Scientist: The target is a DUF6318 domain-containing protein from Cellulomonas: MDVTVKPERPAALDEPPSVEGAVAVAKYFLALYPYAFATGDLEPWDALGHPKCLYCANVRTEVQDQLAQGLHDVGGEAVVQSASGAEVSPGAFYKVDIDLTQSASRSVNAAGETVEEYPGPHAFHFDIAAVWEEGRWAIREATPTRAPGS

The starting minibinder is: MEKKLKKVLVKIAEKYGGIPRFEYMNIKLFVRLLEGSGISINEEEMEKVVEFFLEHPEEAIEFLREASELRQKGEKEKLKEVIKKFLEKVKQ

Modelled complex:
Amino acid sequence: MDVTVKPERPAALDEPPSVEGAVAVAKYFLALYPYAFATGDLEPWDALGHPKCLYCANVRTEVQDQLAQGLHDVGGEAVVQSASGAEVSPGAFYKVDIDLTQSASRSVNAAGETVEEYPGPHAFHFDIAAVWEEGRWAIREATPTRAPGS
Amino acid sequence: MEKKLKKVLVKIAEKYGGIPRFEYMNIKLFVRLLEGSGISINEEEMEKVVEFFLEHPEEAIEFLREASELRQKGEKEKLKEVIKKFLEKVKQ
């Protein structure tokens, strides 16, 4: 997977809310992470992140810090191992649980020199709250936790 | 404070095999919280913090969530108290 290719918007973004839609949106959101670090393009990330989403803000800040230093990431593809969703509040609030594997990556400068290395693969569990508000999806919060033994 | 973190990362790479990207981002958030609160820590304290984040990720994330909410609300004194309490916990 080439993380510099903008992830395709899922049809679920333009459809009525559903559990299947929440899962599709959550997967799309997680695919935007390596893309944002690789390219600095936060437009789709910010379009999906809820104003109260602390994870969303932290990723935005870290990408912005990288851009200010002339850095970007290479690698860091995420592979979804499993995903499940539940409707917590009908038509409004969905919980999505995703297990994924994050590949090794590194931050590089404009000269192509490695500034930081991040090992992989490592397994993570994401607890994602996806909401349908004012006619659109938003990621209300996301919590990654490293899987045991990872 | 970035220089202290980089020195610690070299030591940590030998012991833990490096720091995964998601967890590095969380450690960077902590460093930003320290700088914004005017709290300085030494290299030994930084090492203990990084080790805590790697060994107790759920507790570290809970702290980061609490601290970030206080920062968003502009509760500077409460934020400093929460950070100092976390640092005492890390030293145990």

All structures and effects on binding are computed predictions, not measurements.

Is the binder variant with arginine in place of Glu23 and phenylalanine in place of Leu29 predicted to strengthen or weaken binding?

Colleague: Predicted to weaken it, so the starting design remains the template. Glu23 forms a salt bridge with target Arg146, which another arginine cannot do. Position 29 also shifts its packing from target Asn58 to target Leu54. The charge reversal is a plausible cause, though neither replacement is tested alone.

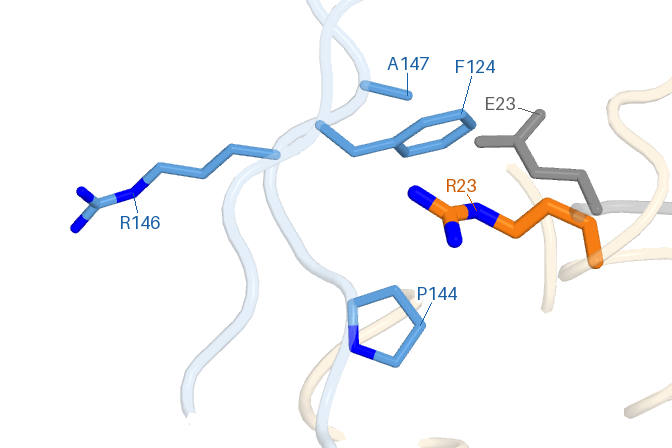
Arginine in place of Glu23 near target Phe124 and Arg146, with the old side chain gray, the new one orange and target residues blue. These views use one predicted model apiece and draw its polar contacts as dashes; the text follows the consensus of the predictions, so the two can differ.

Scientist: Does serine in place of Pro20, with isoleucine in place of Phe22, compromise binding?

Colleague: No, it's a predicted improvement, and becomes the template. Ser20 keeps proline's contacts with target His122 and Phe124. Ile22 stays against target Tyr33, Phe124 and Phe126, trading Gln102 for Pro144, so a branched hydrophobic side chain seems to suit this aromatic patch. The binder also gains backbone hydrogen bonds to target Arg146 and Asn58.

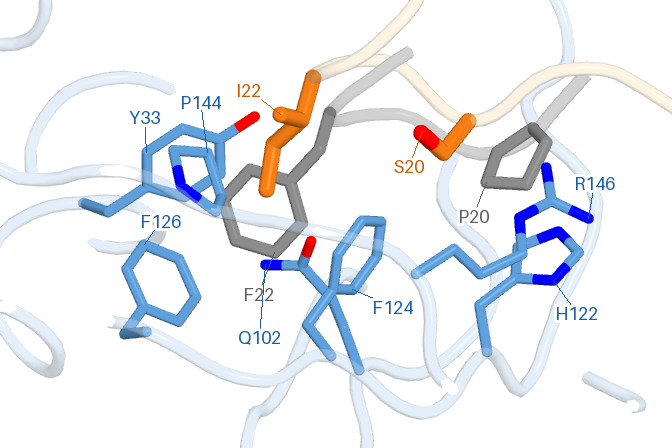
Serine in place of Pro20 and isoleucine in place of Phe22, with target Tyr33, His122, Phe124 and Phe126.

Scientist: Predict the consequence for target engagement of tyrosine in place of Arg21, aspartate in place of Glu23 and valine in place of Ser68.

Colleague: Probably far weaker engagement, with no reliable bound arrangement. In the template, Arg21 pairs with target Asp73, hydrogen-bonds to Gln66 and rests against Phe37 and Tyr118. Tyrosine lacks its charge, and the shorter Asp23 may struggle to reach target Arg146. Ser68 only grazes the target.

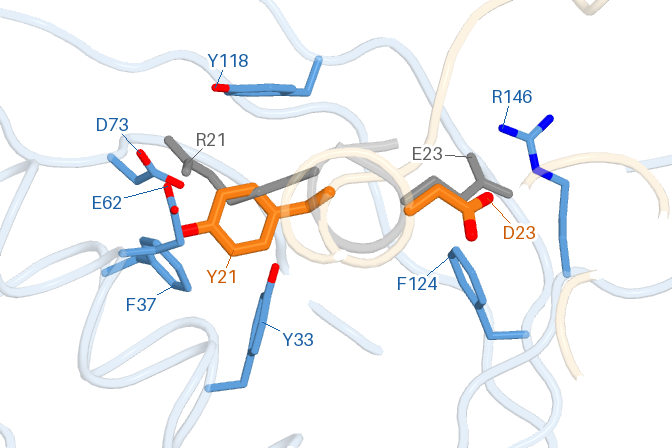
Tyrosine in place of Arg21 and aspartate in place of Glu23, overlaid on the template's pose near target Asp73 and Arg146.

Scientist: With alanine in place of Gly17, valine in place of Leu29 and lysine in place of Arg32, does it bind less or more avidly?

Colleague: Less avidly, by prediction. Val29 no longer reaches target Leu54, and Lys32 pairs with target Asp65 instead of Glu62, while position 17 stays peripheral. The shorter side chains may fit this target helix less well.

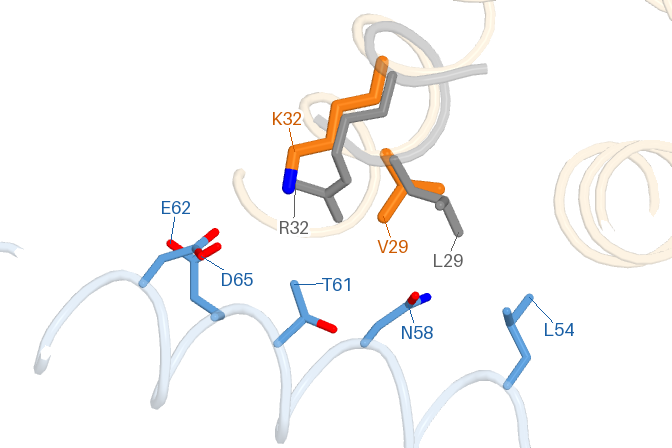
Valine in place of Leu29 and lysine in place of Arg32, with target Leu54, Glu62 and Asp65.

Scientist: True or false: alanine in place of both Ser20 and Gly36 would boost affinity.

Colleague: False; predicted affinity stays about level, and the template stands. Ala20 touches target His122 and Phe124 as serine does, suggesting the hydroxyl is dispensable. Position 36 makes no lasting contact either way.

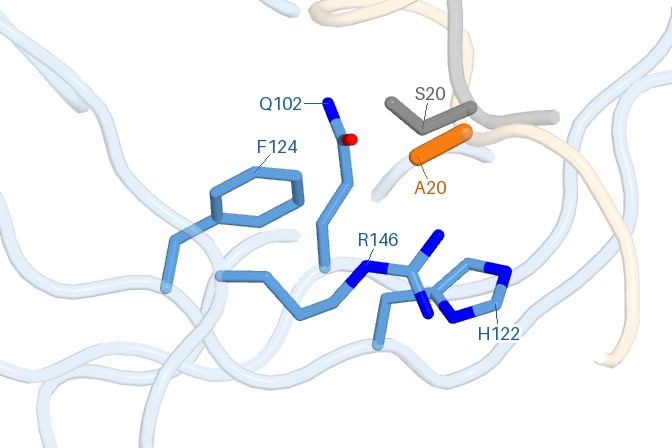
Alanine in place of Ser20, with target His122 and Phe124.

Scientist: Is phenylalanine in place of Leu29, with proline in place of Leu64, predicted to strengthen or weaken binding?

Colleague: To weaken it greatly. Phe29 still meets target Leu54 and Asn58, and position 64 still brushes that leucine, but hydrogen bonds from binder Met25 and Arg65 disappear. Proline lacks a backbone amide hydrogen and may distort the helix carrying Arg65, although Phe29 could contribute too.

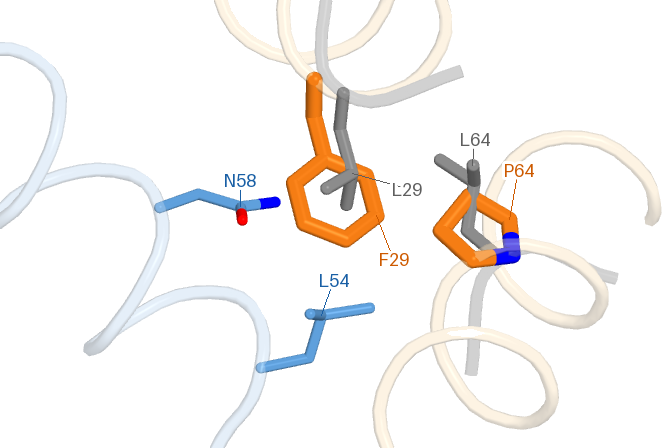
Phenylalanine in place of Leu29 and proline in place of Leu64, with target Leu54 and Asn58.

Scientist: Does arginine in place of Lys28, with lysine in place of Glu58, compromise binding?

Colleague: No, predicted binding improves, and both replacements join the template. Arg28 keeps the salt bridge to target Glu62 and adds Asp65, its broad charged group spanning neighboring acids. Lys58 largely gives up glutamate's contact with target Thr145. Either replacement could be responsible.

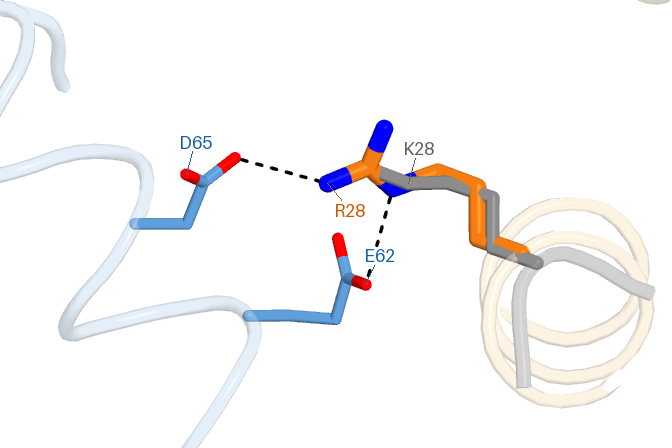
Arginine in place of Lys28, with target Glu62 and Asp65.

Scientist: What happens to engagement with tryptophan in place of Ser20 and arginine in place of Tyr24?

Colleague: It probably weakens. Trp20 touches more of the target, and Arg24 gains a salt bridge to target Glu116 while staying against Tyr118. However, binder Lys6 loses its own bridge to that glutamate, and Ile22 loses target Phe126. The new contacts may come at the expense of better ones.

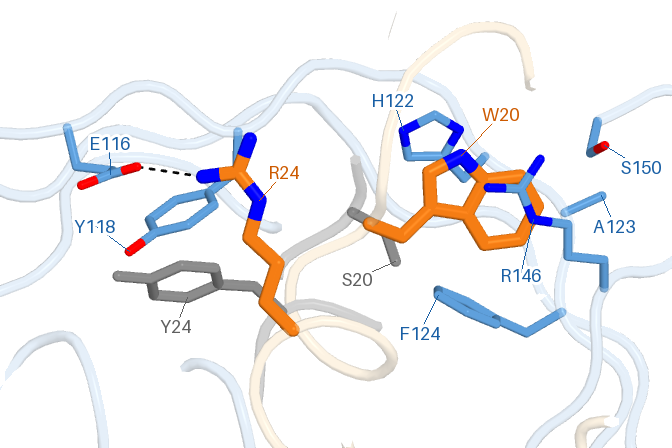
Tryptophan in place of Ser20 and arginine in place of Tyr24, with target Glu116, Tyr118 and His122.

Scientist: Is binding less or more avid with valine in place of Lys6, glutamine in place of Arg21 and lysine in place of Glu23?

Colleague: Far less avid in the prediction, which cannot place the binder with confidence. The original residues pair with target Glu116, Asp73 and Arg146, respectively. Removing or reversing those charges together probably undoes the electrostatic match.

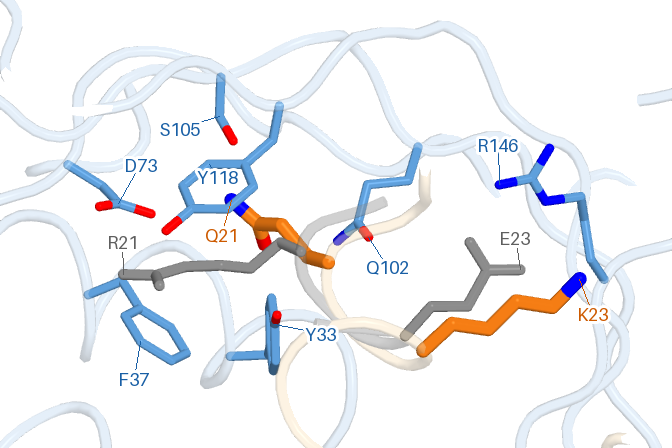
Glutamine in place of Arg21 and lysine in place of Glu23, overlaid on the template's pose near target Asp73 and Arg146.

Scientist: True or false: leucine in place of Ile61 and tyrosine in place of Leu64 would boost affinity.

Colleague: False; predicted affinity goes down. Ile61 sits against target Thr143 and Pro144, which leucine only skims. Tyr64 settles onto target Leu54 while binder Leu29 loses it, so the larger ring may compete for that surface.

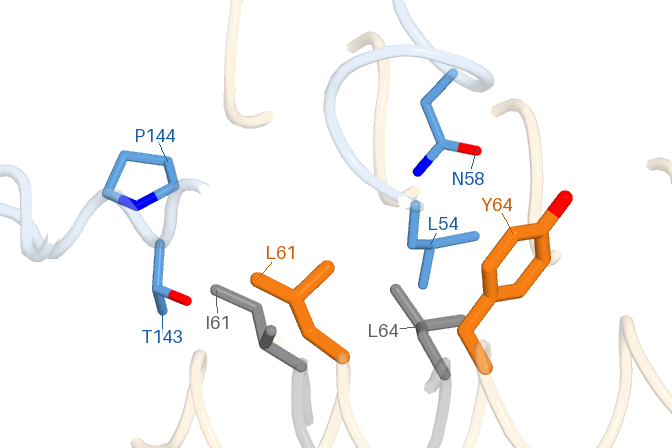
Leucine in place of Ile61 and tyrosine in place of Leu64, with target Leu54, Thr143 and Pro144.

Scientist: Do isoleucine in place of Arg21, aspartate in place of Ile22 and histidine in place of Arg28 strengthen or weaken binding?

Colleague: They're predicted to weaken it sharply, leaving no dependable docking. The arginines that pair with target Asp73, Glu62 and Asp65 are gone, and Asp22 would bring a charge into the aromatic patch, where shedding water is likely costly.

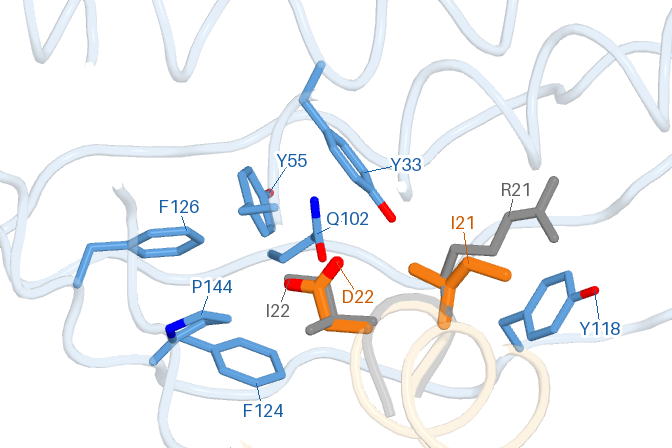
Isoleucine in place of Arg21 and aspartate in place of Ile22, overlaid on the template's pose near target Tyr33, Tyr118 and Phe124.

Scientist: Does valine in place of Leu29, with asparagine in place of Arg65, compromise binding?

Colleague: Yes, it's predicted to. Val29 again loses target Leu54. Asn65 still touches that leucine but lacks arginine's salt bridge to target Glu141 and hydrogen bond to Thr143. Reach may matter at both positions.

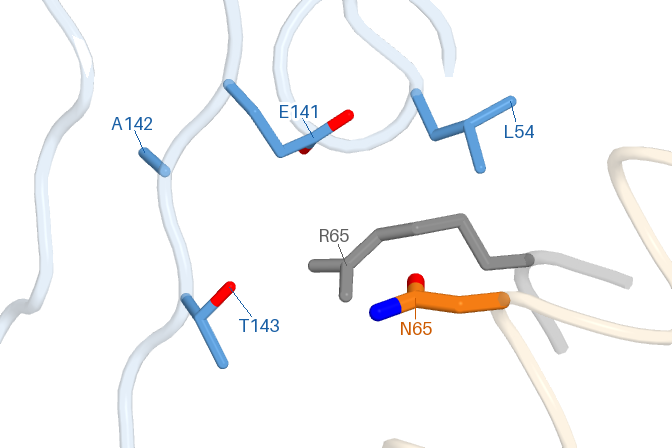
Asparagine in place of Arg65, with target Leu54, Glu141 and Thr143.

Scientist: Predict the consequence of lysine in place of Ser20, tyrosine in place of Arg32 and alanine in place of Pro57.

Colleague: Probably much weaker engagement. Lys20 puts positive charge near target Arg146, Tyr32 abandons arginine's bonds to target Asn58 and Glu62, and Ala57 has only slight contact with target Thr145. Repulsion and lost contacts could both contribute.

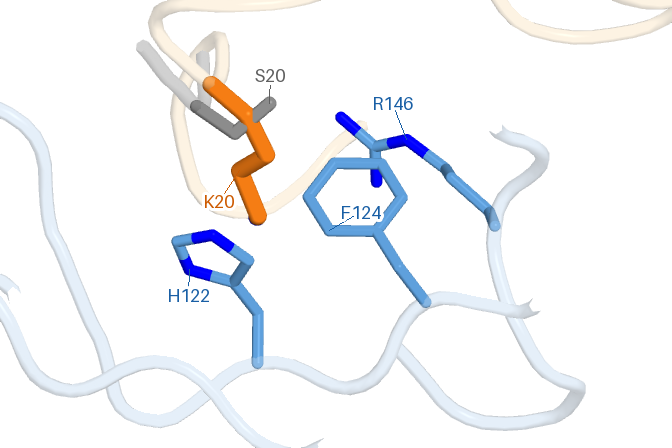
Lysine in place of Ser20, with target His122, Phe124 and Arg146.

Scientist: Does the variant with valine in place of Ile19 and glutamate in place of Ser20 bind less or more avidly?

Colleague: Much less avidly, as modelled. Position 19 remains marginal, Glu20 retains target His122 and Phe124, and binder Met25 loses its packing against target Asn58. These small changes don't explain so large a drop.

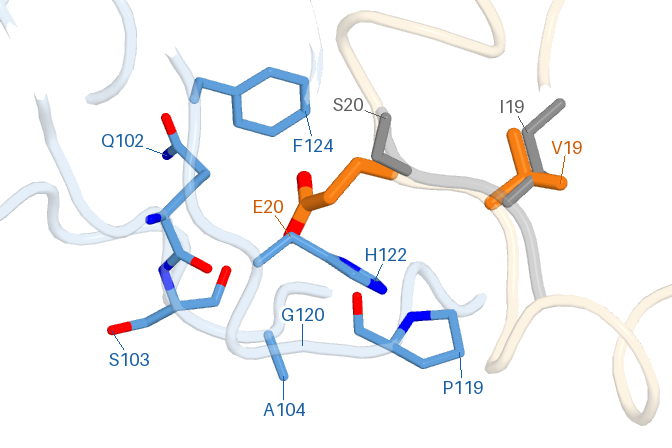
Valine in place of Ile19 and glutamate in place of Ser20, with target Pro119, His122 and Phe124.

Scientist: True or false: valine in place of Leu9 and lysine in place of Arg28 would boost affinity.

Colleague: False; computed affinity is about the same, so the template is unchanged. Position 9 has no stable target contact, and Lys28 keeps target Glu62 while losing Asp65. That cautions against crediting the Asp65 bridge for the earlier gain.

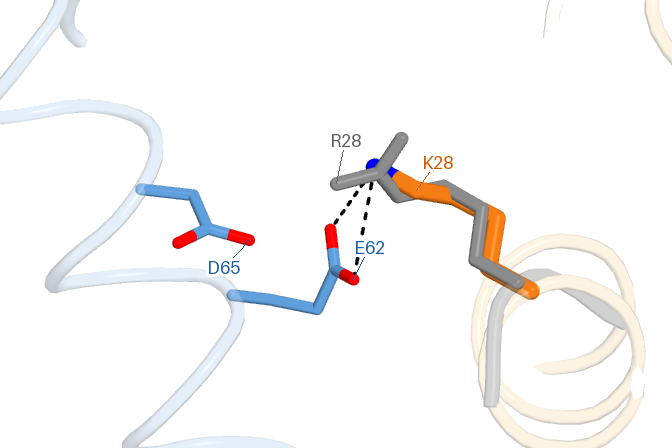
Lysine in place of Arg28, with target Glu62 and Asp65.

Scientist: Are glutamine in place of Tyr24, valine in place of the binder's Leu54 and glycine in place of Pro57 predicted to strengthen or weaken binding?

Colleague: Predicted to strengthen it, and all are kept. Gln24 preserves contact with target Tyr118, Val54 gains packing against target Arg146, and Gly57 eases away from target Thr145. The backbone of binder residues 16 to 18 gains hydrogen bonds to target His122 and Arg146, while binder Arg28 loses target Asp65. The binder may be seating differently, but no single replacement can take the credit.

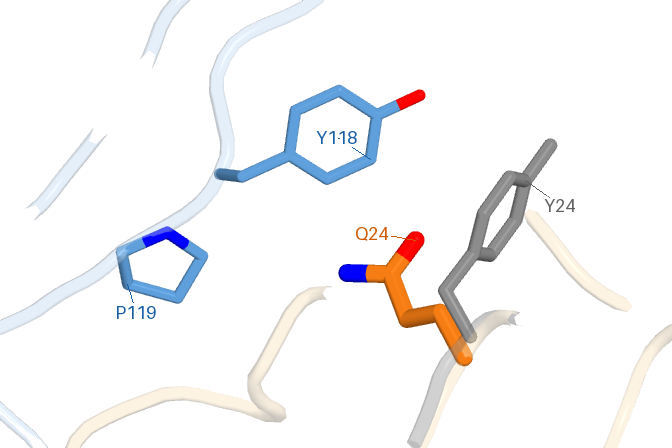
Glutamine in place of Tyr24, with target Tyr118 and Pro119.

Scientist: Which design is best overall?

Colleague: That variant, predicted to bind far better than the start. It carries Ser20, Ile22, Gln24, Arg28, Val54, Gly57 and Lys58: MEKKLKKVLVKIAEKYGGISRIEQMNIRLFVRLLEGSGISINEEEMEKVVEFFVEHGKEAIEFLREASELRQKGEKEKLKEVIKKFLEKVKQ

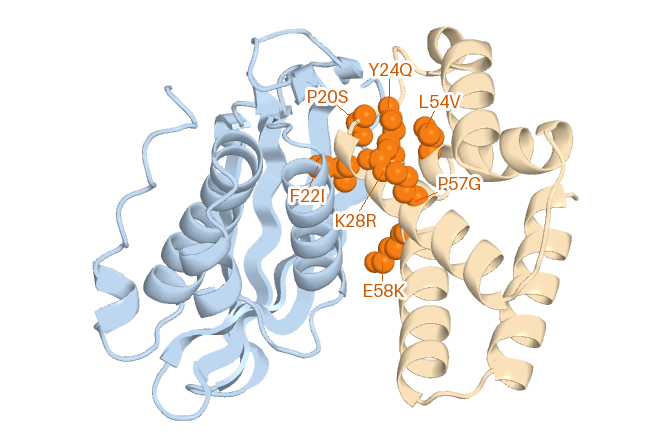
The final complex, with the target pale blue, the binder pale orange and side chains that differ from the start as orange spheres.

Scientist: What does this target want from a binder?

Colleague: The predictions favor a hydrophobic center ringed by matched charges. Binder Ile22 meets target Tyr33, Phe124 and Phe126, while binder Met25, never varied, meets target Tyr55 and Val59. Binder Leu29 and Ile61 extend the packing. Around them, binder Arg21 pairs with target Asp73, Glu23 with target Arg146, Arg32 with target Glu62 and Arg65 with target Glu141. Binder position 28 appears to accept arginine or lysine, and position 20 a small serine or alanine.

Because the replacements come in groups, individual preferences are inferences. Still, the predictions disfavor removing those charge pairs, bulk or charge at binder position 20, an acid at 22, valine or phenylalanine at 29, and proline within the helix at 64.